Designing a minibinder against UreE

How does a helical binder grip a surface of strands and loops rich in charged and polar side chains? Water already solvates such groups well, so covering them carries a cost that hydrogen bonds, salt bridges and packing must repay. Our target is the urease accessory protein UreE from an unclassified Planococcus, possibly just one domain of it, and our binder has 68 residues.

Target sequence: MIIEKVVTNIEEMDKTEIGKRHIEKVYLESAYLVKRIQRVKTDHGNELGIRLKEARDLVAGDVLFMDDKNMIVIDVLSDDLIVISPRSINEMGNIAHQLGNRHLPAQFEGDDMLVQYDYLVEELLQEMGIPFKREDRKVKKAFRHIGHSHE

Starting binder: VSAEAPKRALAELLRKHGLDYEKVTPRDLAARYRAARRGGPAETRRDWKIILHMFADLHGLSVPRILQ

Structure prediction before any mutation:
Amino acid sequence: MIIEKVVTNIEEMDKTEIGKRHIEKVYLESAYLVKRIQRVKTDHGNELGIRLKEARDLVAGDVLFMDDKNMIVIDVLSDDLIVISPRSINEMGNIAHQLGNRHLPAQFEGDDMLVQYDYLVEELLQEMGIPFKREDRKVKKAFRHIGHSHE
Amino acid sequence: VSAEAPKRALAELLRKHGLDYEKVTPRDLAARYRAARRGGPAETRRDWKIILHMFADLHGLSVPRILQ
């Protein structure tokens, strides 16, 4: 089976419509969300080809296939993250600038800044006294380096 | 059809890593994942993430609960 487009996203579906269907999952590393052409295997052992015609990244919860009884959904594997919880806009600005100077990709969820675990980042945050925690968390979108846009 | 296919896929992946699905415990999975996270091949780390997520889904658990 070749998937040429994303049908919808599970977060845009009514819970009743989701509940009508058996869910088959494609587990992806977050870094693979940028890959519009790839071969994947579901949690049922089925192989599919993804070959998106649109210039977009995959995101967590994307529905690759849907009929009356079944749906195939992307589930993103967790990353080992540092979740940074700055106490003010000034503190967020300072840490974001410091990590940006180190070329570290980041995402933001509410008041939190997310980066992938790095011992040196942990040490910096301890020295600055900025609140953070290390946790395994699923992200919705890939971490992108500056200059990587379409692959 | 539903639960049987994911169970077979998980058993195959566990067997690749020398474990028997019928004997493995959440403690075994947590220990293997933590070891893979500390170092080693990226493919092994990815496999253990998949194993944890599949096991959690099949058993109505969460990955954080398995890792407790």
């Amino acid at each position: 089976m070749i998937i040429e487009k994303v049908v919808t996203n599970i977060e845009e579906m009514d819970k009743t419509e989701i509940g009508k269907r058996h869910i088959e999952k494609v587990y992806l590393e977050s870094a693979y969300l940028v890959k519009r052409i790839q071969r994947v295997k579901t949690d049922h052992g089925n192989e599919l080809g993804i070959r998106l015609k649109e210039a977009r990244d995959l995101v967590a919860g994307d529905v690759l296939f849907m009929d009356d009884k079944n749906m195939i959904v992307i589930d993103v594997l967790s990353d080992d993250l540092i979740v940074i919880s700055p106490r003010s806009i000034n503190e967020m600005g300072n840490i974001a600038h410091q990590l940006g100077n180190r070329h570290l990709p980041a995402q933001f969820e509410g008041d939190d800044m997310l980066v992938q675990y790095d011992y040196l980042v942990e040490e910096l945050l301890q020295e600055m006294g900025i609140p953070f925690k290390r946790e395994d968390r699923k992200v919705k979108k890939a971490f992108r380096h500056i200059g990587h846009s379409h692959e | 059809v539903s639960a049987e296919a994911p169970k077979r896929a998980l058993a195959e992946l566990l067997r690749k890593h020398g474990l028997d699905y019928e004997k493995v415990t959440p403690r075994d999975l947590a220990a293997r994942y933590r070891a893979a996270r500390r170092g080693g091949p990226a493919e092994t780390r990815r496999d253990w993430k998949i194993i944890l997520h599949m096991f959690a889904d099949l058993h109505g658990l969460s990955v954080p609960r398995i890792l407790q």

All structures here are predicted, and the binding outcomes are computed from them, not measured.

At the outset, the binder's first helix rests on target His44, its second reaches target Asp80 and Asp136, and its third lies across target Lys25, Tyr27, Glu29 and Leu77. Each trial alters the current lead, the best design so far, and only an improvement replaces it.

Trial 1 introduces K49H, and predicted affinity rises. In the third helix, binder Lys49 forms a salt bridge with target Glu29. Histidine trades this for a hydrogen bond while still packing against target Glu29 and Leu77 and bonding to the Ser78 backbone. A compact ring may suit this spot better than a flexible chain, even though contacts elsewhere lapse. K49H is carried forward.

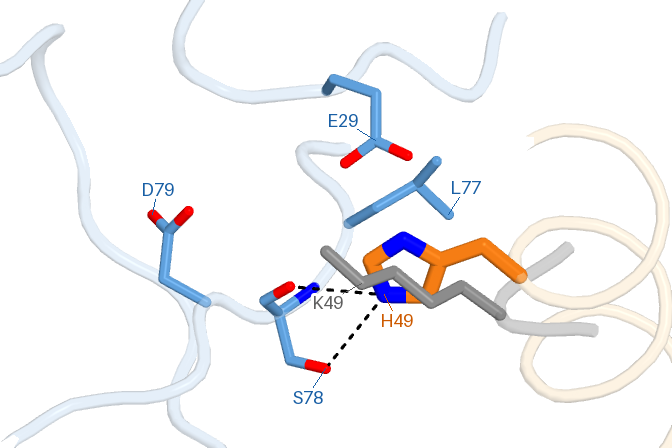
K49H, with the old side chain gray, the new one orange, and target Glu29, Leu77 and Ser78 blue. Each close-up shows one of several predicted models, with close polar atoms joined by dashes; the text follows the consensus of the predictions, so the two can differ.

In trial 2, the computed outcome for R46F/H49K, relative to the current lead, is a loss. Binder Phe46 lies against target Glu29 and Leu77, whereas arginine only grazes Glu29, and binder Lys49 restores its salt bridge. Undoing the earlier gain could explain the loss, so we cannot judge the phenylalanine separately.

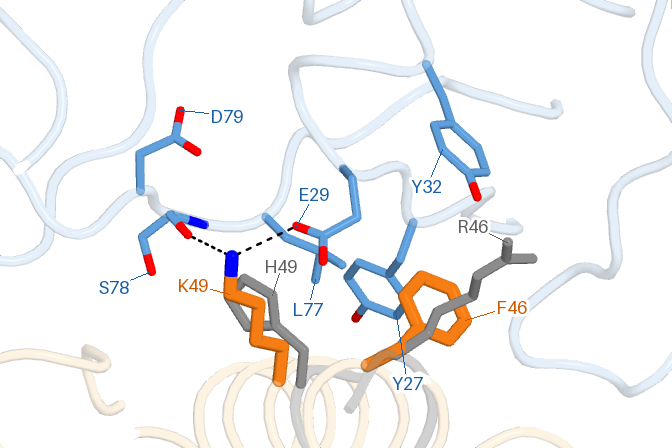
R46F/H49K near target Tyr27, Glu29, Leu77 and Ser78.

In the P6F variant of trial 3, the modelled interaction is greatly weakened. Binder Pro6, in the first helix, sits against target His44, and with phenylalanine the binder cannot be placed reliably. The large ring may not fit, or the helix may depend on proline's rigidity.

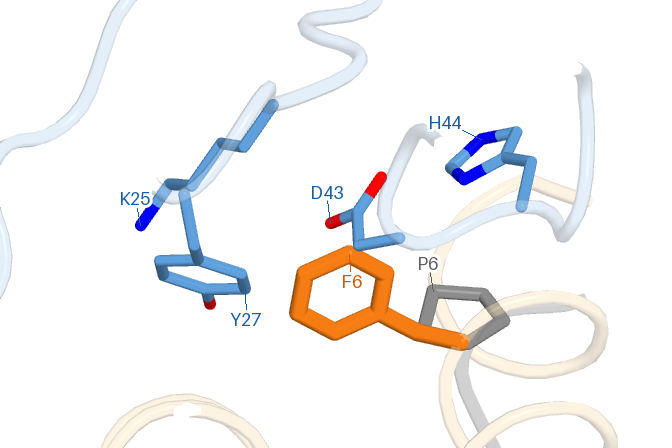
P6F laid onto the earlier pose, near target Asp43 and His44.

With V1I in trial 4, predicted affinity holds steady. At the binder's N-terminus, isoleucine turns a glancing contact with target His22 into fuller packing, to no evident benefit.

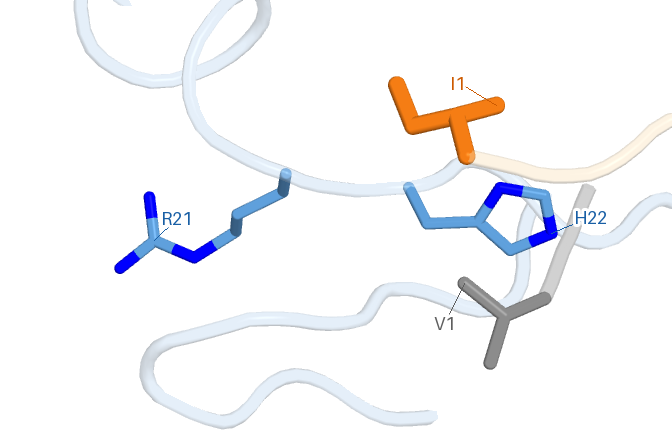
V1I near target Arg21 and His22, with the old binder laid onto the new pose.

Trial 5, R37L, gives a computed loss. Binder Arg37, in the second helix, forms salt bridges with target Asp80 and Asp136. Leucine, shorter and uncharged, makes no consistent contact. The bridges apparently outweigh any repulsion from nearby target Arg134.

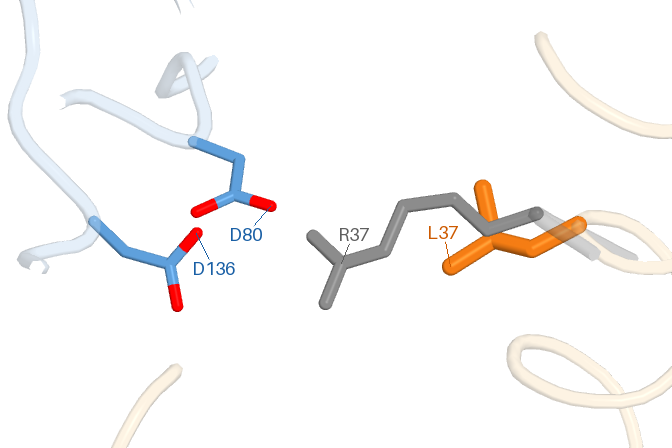
R37L with target Asp80 and Asp136.

In trial 6, D57W severely weakens the predicted interaction. Binder Asp57, in the third helix, pairs with the charge of target Lys25 and hydrogen bonds to Tyr27. Tryptophan brings bulk without charge, and no dependable binding arrangement emerges.

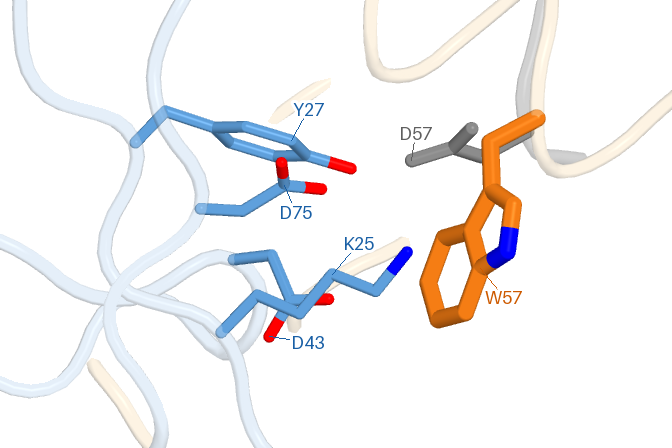
D57W laid onto the earlier pose, near target Lys25, Tyr27 and Asp75.

With V1E in trial 7, expected affinity stays level. Glutamate gives up valine's faint contact with target His22 and finds no lasting partner, again suggesting that the binder's terminus contributes little.

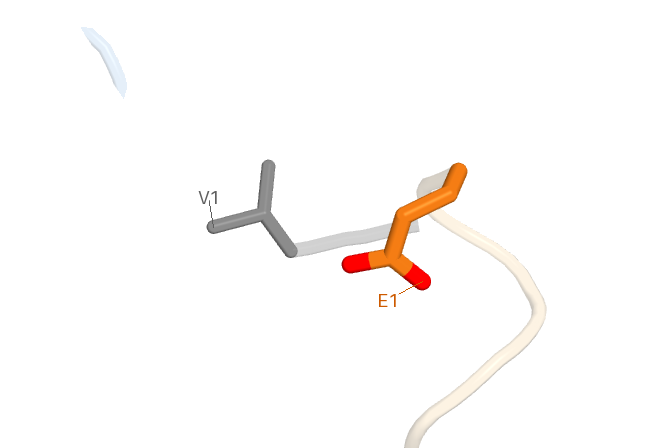
V1E, with the old binder laid onto the new pose and no target residue close enough to draw.

For I50V in trial 8, the computed outcome is a wash. Binder Ile50, in the third helix, leans on target Tyr27, while valine, a carbon smaller, only brushes Tyr27 and Leu77. That bit of packing seems dispensable.

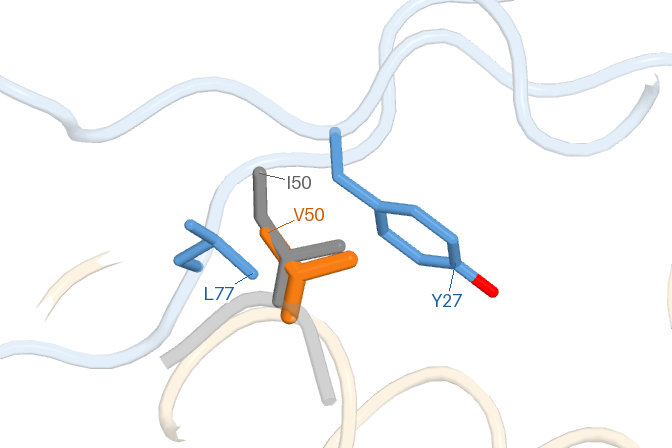
I50V beside target Tyr27 and Leu77.

In the D57M variant of trial 9, the modelled interaction is much weaker. The links to target Lys25 and Tyr27 vanish and the binder docks differently, with Met57 on a hydrophobic patch that includes target Leu99, Phe108 and Met113. Together with D57W, this suggests that the carboxylate helps position the binder, despite the like charge of target Asp75 nearby.

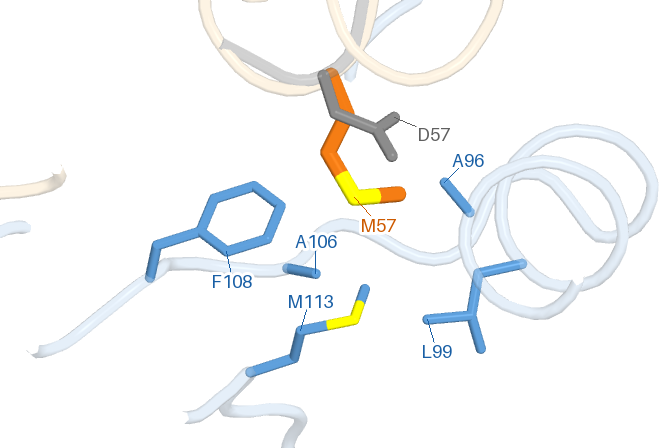
D57M near target Leu99, Phe108 and Met113, with the old binder laid onto the new pose.

With A9V in trial 10, predicted affinity rises. Binder Ala9, in the first helix, scarcely reaches target Asp43, His44 and Gly45, while valine settles against Asp43 and His44. Its extra methyl groups probably fill a gap, since even polar residues offer surfaces for packing. A9V joins the current lead.

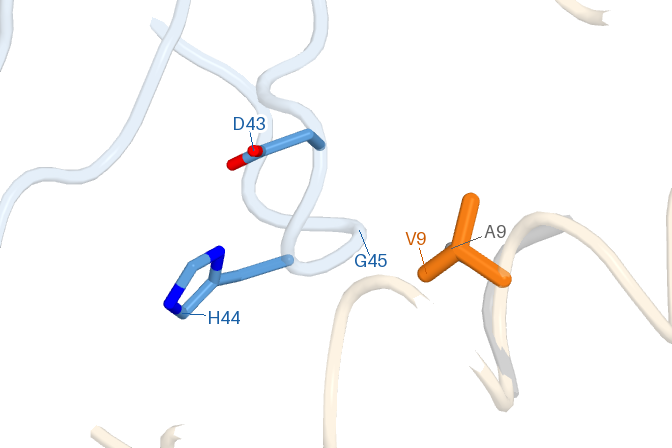
A9V beside target Asp43, His44 and Gly45.

Trial 11, M54F/V63L, gives a large computed loss. In the third helix, binder Phe54 covers target Tyr27 and Asp43 as methionine does. In the fourth, binder Val63 skims target Ser78 and Asp136, and leucine skims only Ser78. Binder Val1 and Pro6 lose some packing, while binder Asp57 gains some against target Tyr27. These modest shifts do not explain so large a drop, and neither substitution can be singled out.

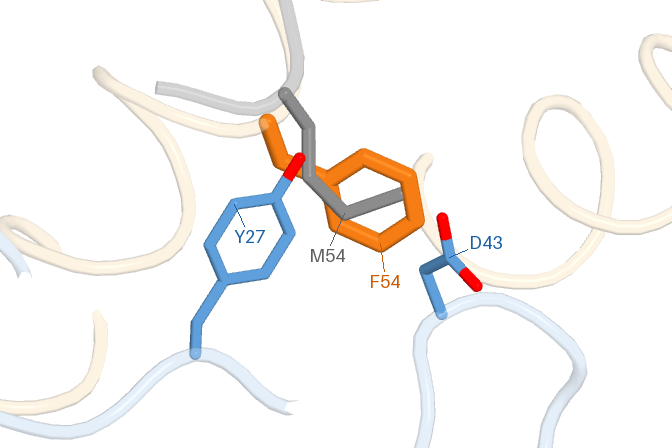
M54F beside target Tyr27 and Asp43.

In the P64K/L67M variant of trial 12, the predicted interaction is strengthened. Binder Pro64 and Leu67, in the fourth helix, hardly meet target Asp136. Now Lys64 packs and forms a salt bridge with target Glu135, despite nearby target Lys133, and Met67 rests on target Asp136. Longer, flexible side chains plausibly reach this acidic strand better. Either or both may be responsible, and both are carried forward.

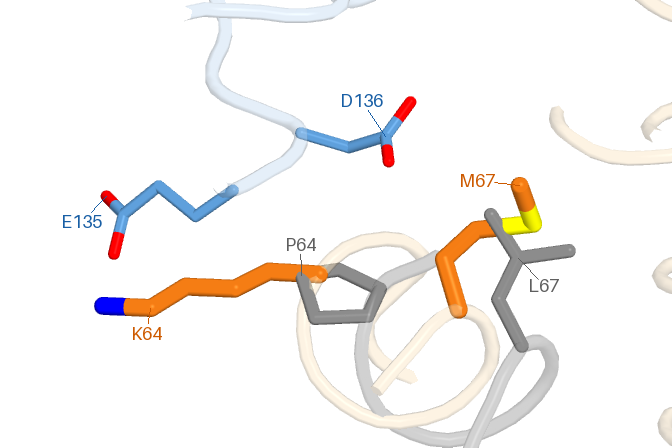
P64K/L67M beside target Glu135 and Asp136.

With H53W in trial 13, predicted affinity falls sharply. Binder His53, in the third helix, nestles against target Tyr27, Leu77 and Ser78, hydrogen bonding to the serine's backbone and side chain. With tryptophan the binder's placement becomes uncertain, probably because the larger ring cannot reproduce this close polar fit.

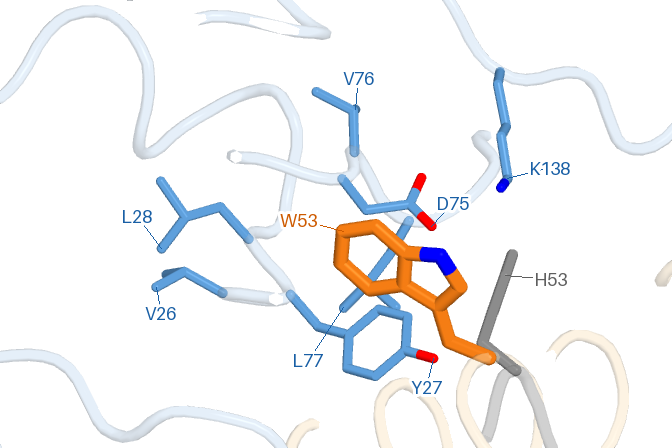
H53W laid onto the earlier pose, near target Tyr27, Asp75 and Leu77.

For M54A in trial 14, the computed outcome is a wash. Binder Ala54 keeps contact with target Tyr27 but lets go of Asp43. Methionine's length thus seems unnecessary, although tolerance of a smaller residue tells us nothing about room for a larger one.

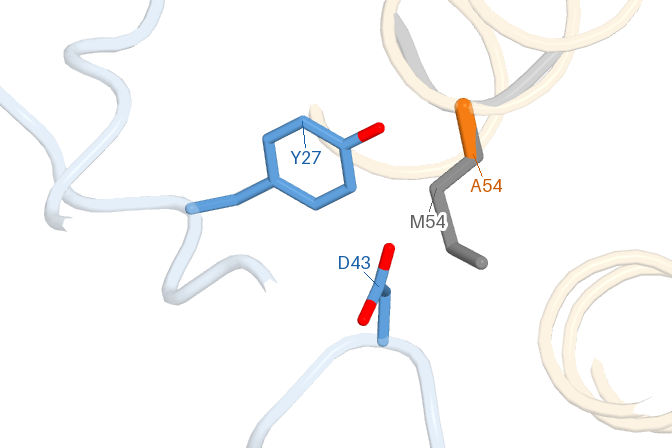
M54A with target Tyr27 and Asp43.

In trial 15, A5G preserves the modelled interaction. Binder Ala5, in the first helix, sits on target His44, whereas glycine only grazes Asp43 and His44. The methyl group appears to add little.

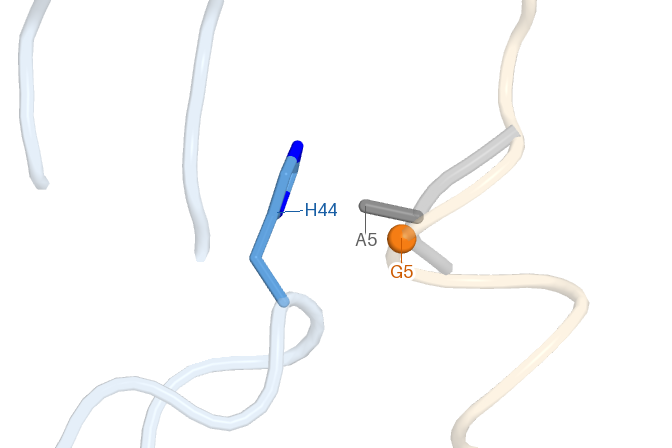
A5G beside target His44.

With K64R in trial 16, expected affinity holds steady. Binder Arg64 retains the packing and salt bridge with target Glu135, and its like-charged neighbour on the target becomes Arg137 instead of Lys133. Either long cation seems to serve.

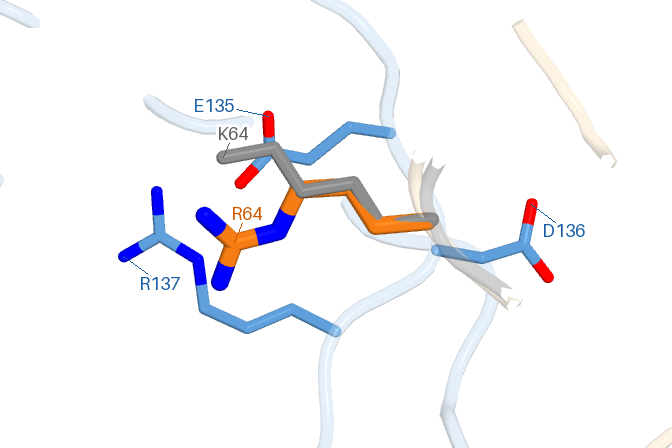
K64R near target Glu135, Asp136 and Arg137.

Trial 17, A5L/K64H, gives a computed loss. Binder Leu5 contacts target His44 as alanine does. Binder His64, likely mostly uncharged, still touches target Glu135 but forms no salt bridge, while binder His49 gains a hydrogen bond to target Ser78. The missing bridge is a plausible cause, but the leucine may also contribute.

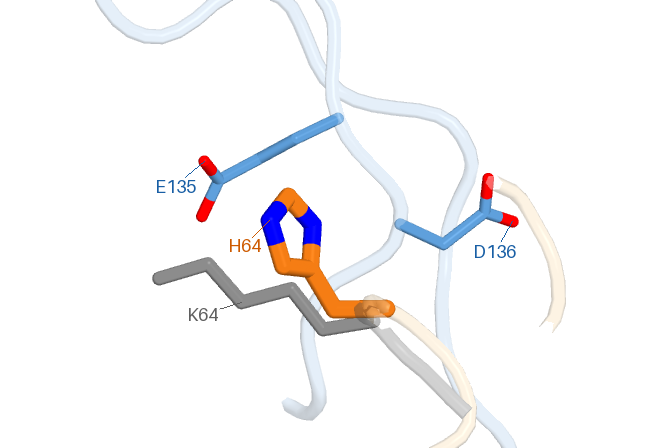
K64H beside target Glu135 and Asp136.

In the R37Y variant of trial 18, the predicted interaction is greatly weakened. Tyrosine only brushes target Asp80, forfeiting arginine's bridges to Asp80 and Asp136, and binder Lys64 also loses its hold on target Glu135. As with R37L, removing the positive charge appears costly, and here the disruption extends to another helix.

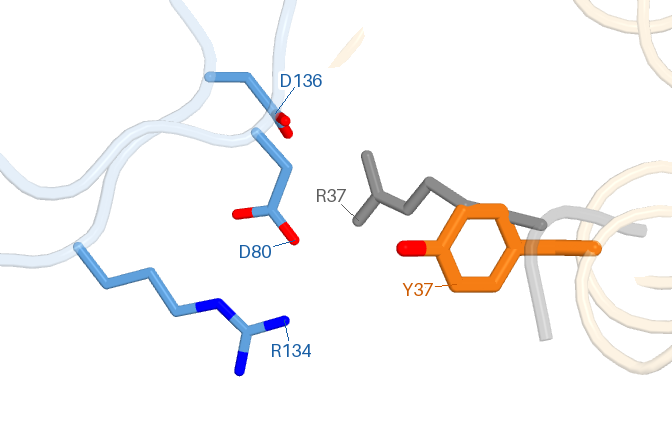
R37Y with target Asp80, Arg134 and Asp136.

The best design overall carries A9V/K49H/P64K/L67M. Its interface is modelled with confidence, and it is predicted to bind far better than the start.

Final binder: VSAEAPKRVLAELLRKHGLDYEKVTPRDLAARYRAARRGGPAETRRDWHIILHMFADLHGLSVKRIMQ

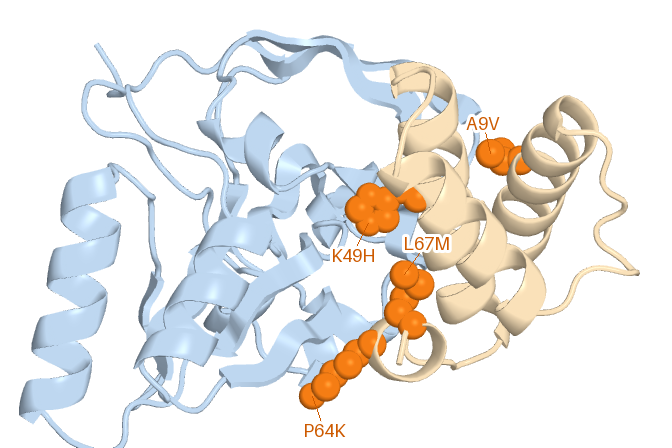
The final complex, with the target pale blue, the binder pale orange, and side chains that differ from the start as orange spheres.

What does this target want? The predictions favor a binder anchored by charge pairs and hydrogen bonds: Arg37 facing target Asp80 and Asp136, Asp57 facing target Lys25 and Tyr27, and His53 at target Ser78. They prefer histidine to lysine at binder position 49, beside target Glu29, and compact packing from binder Pro6 and Val9 on target Asp43 and His44. They also favor lysine or arginine at binder position 64, opposite target Glu135, in combination with binder Met67.

Binder position 1 tolerates change, and positions 5, 50 and 54 each accept a smaller residue. The predictions argue against removing the charges at binder positions 37 and 57, against large aromatics at 6, 37, 53 and 57, and against the combination M54F/V63L.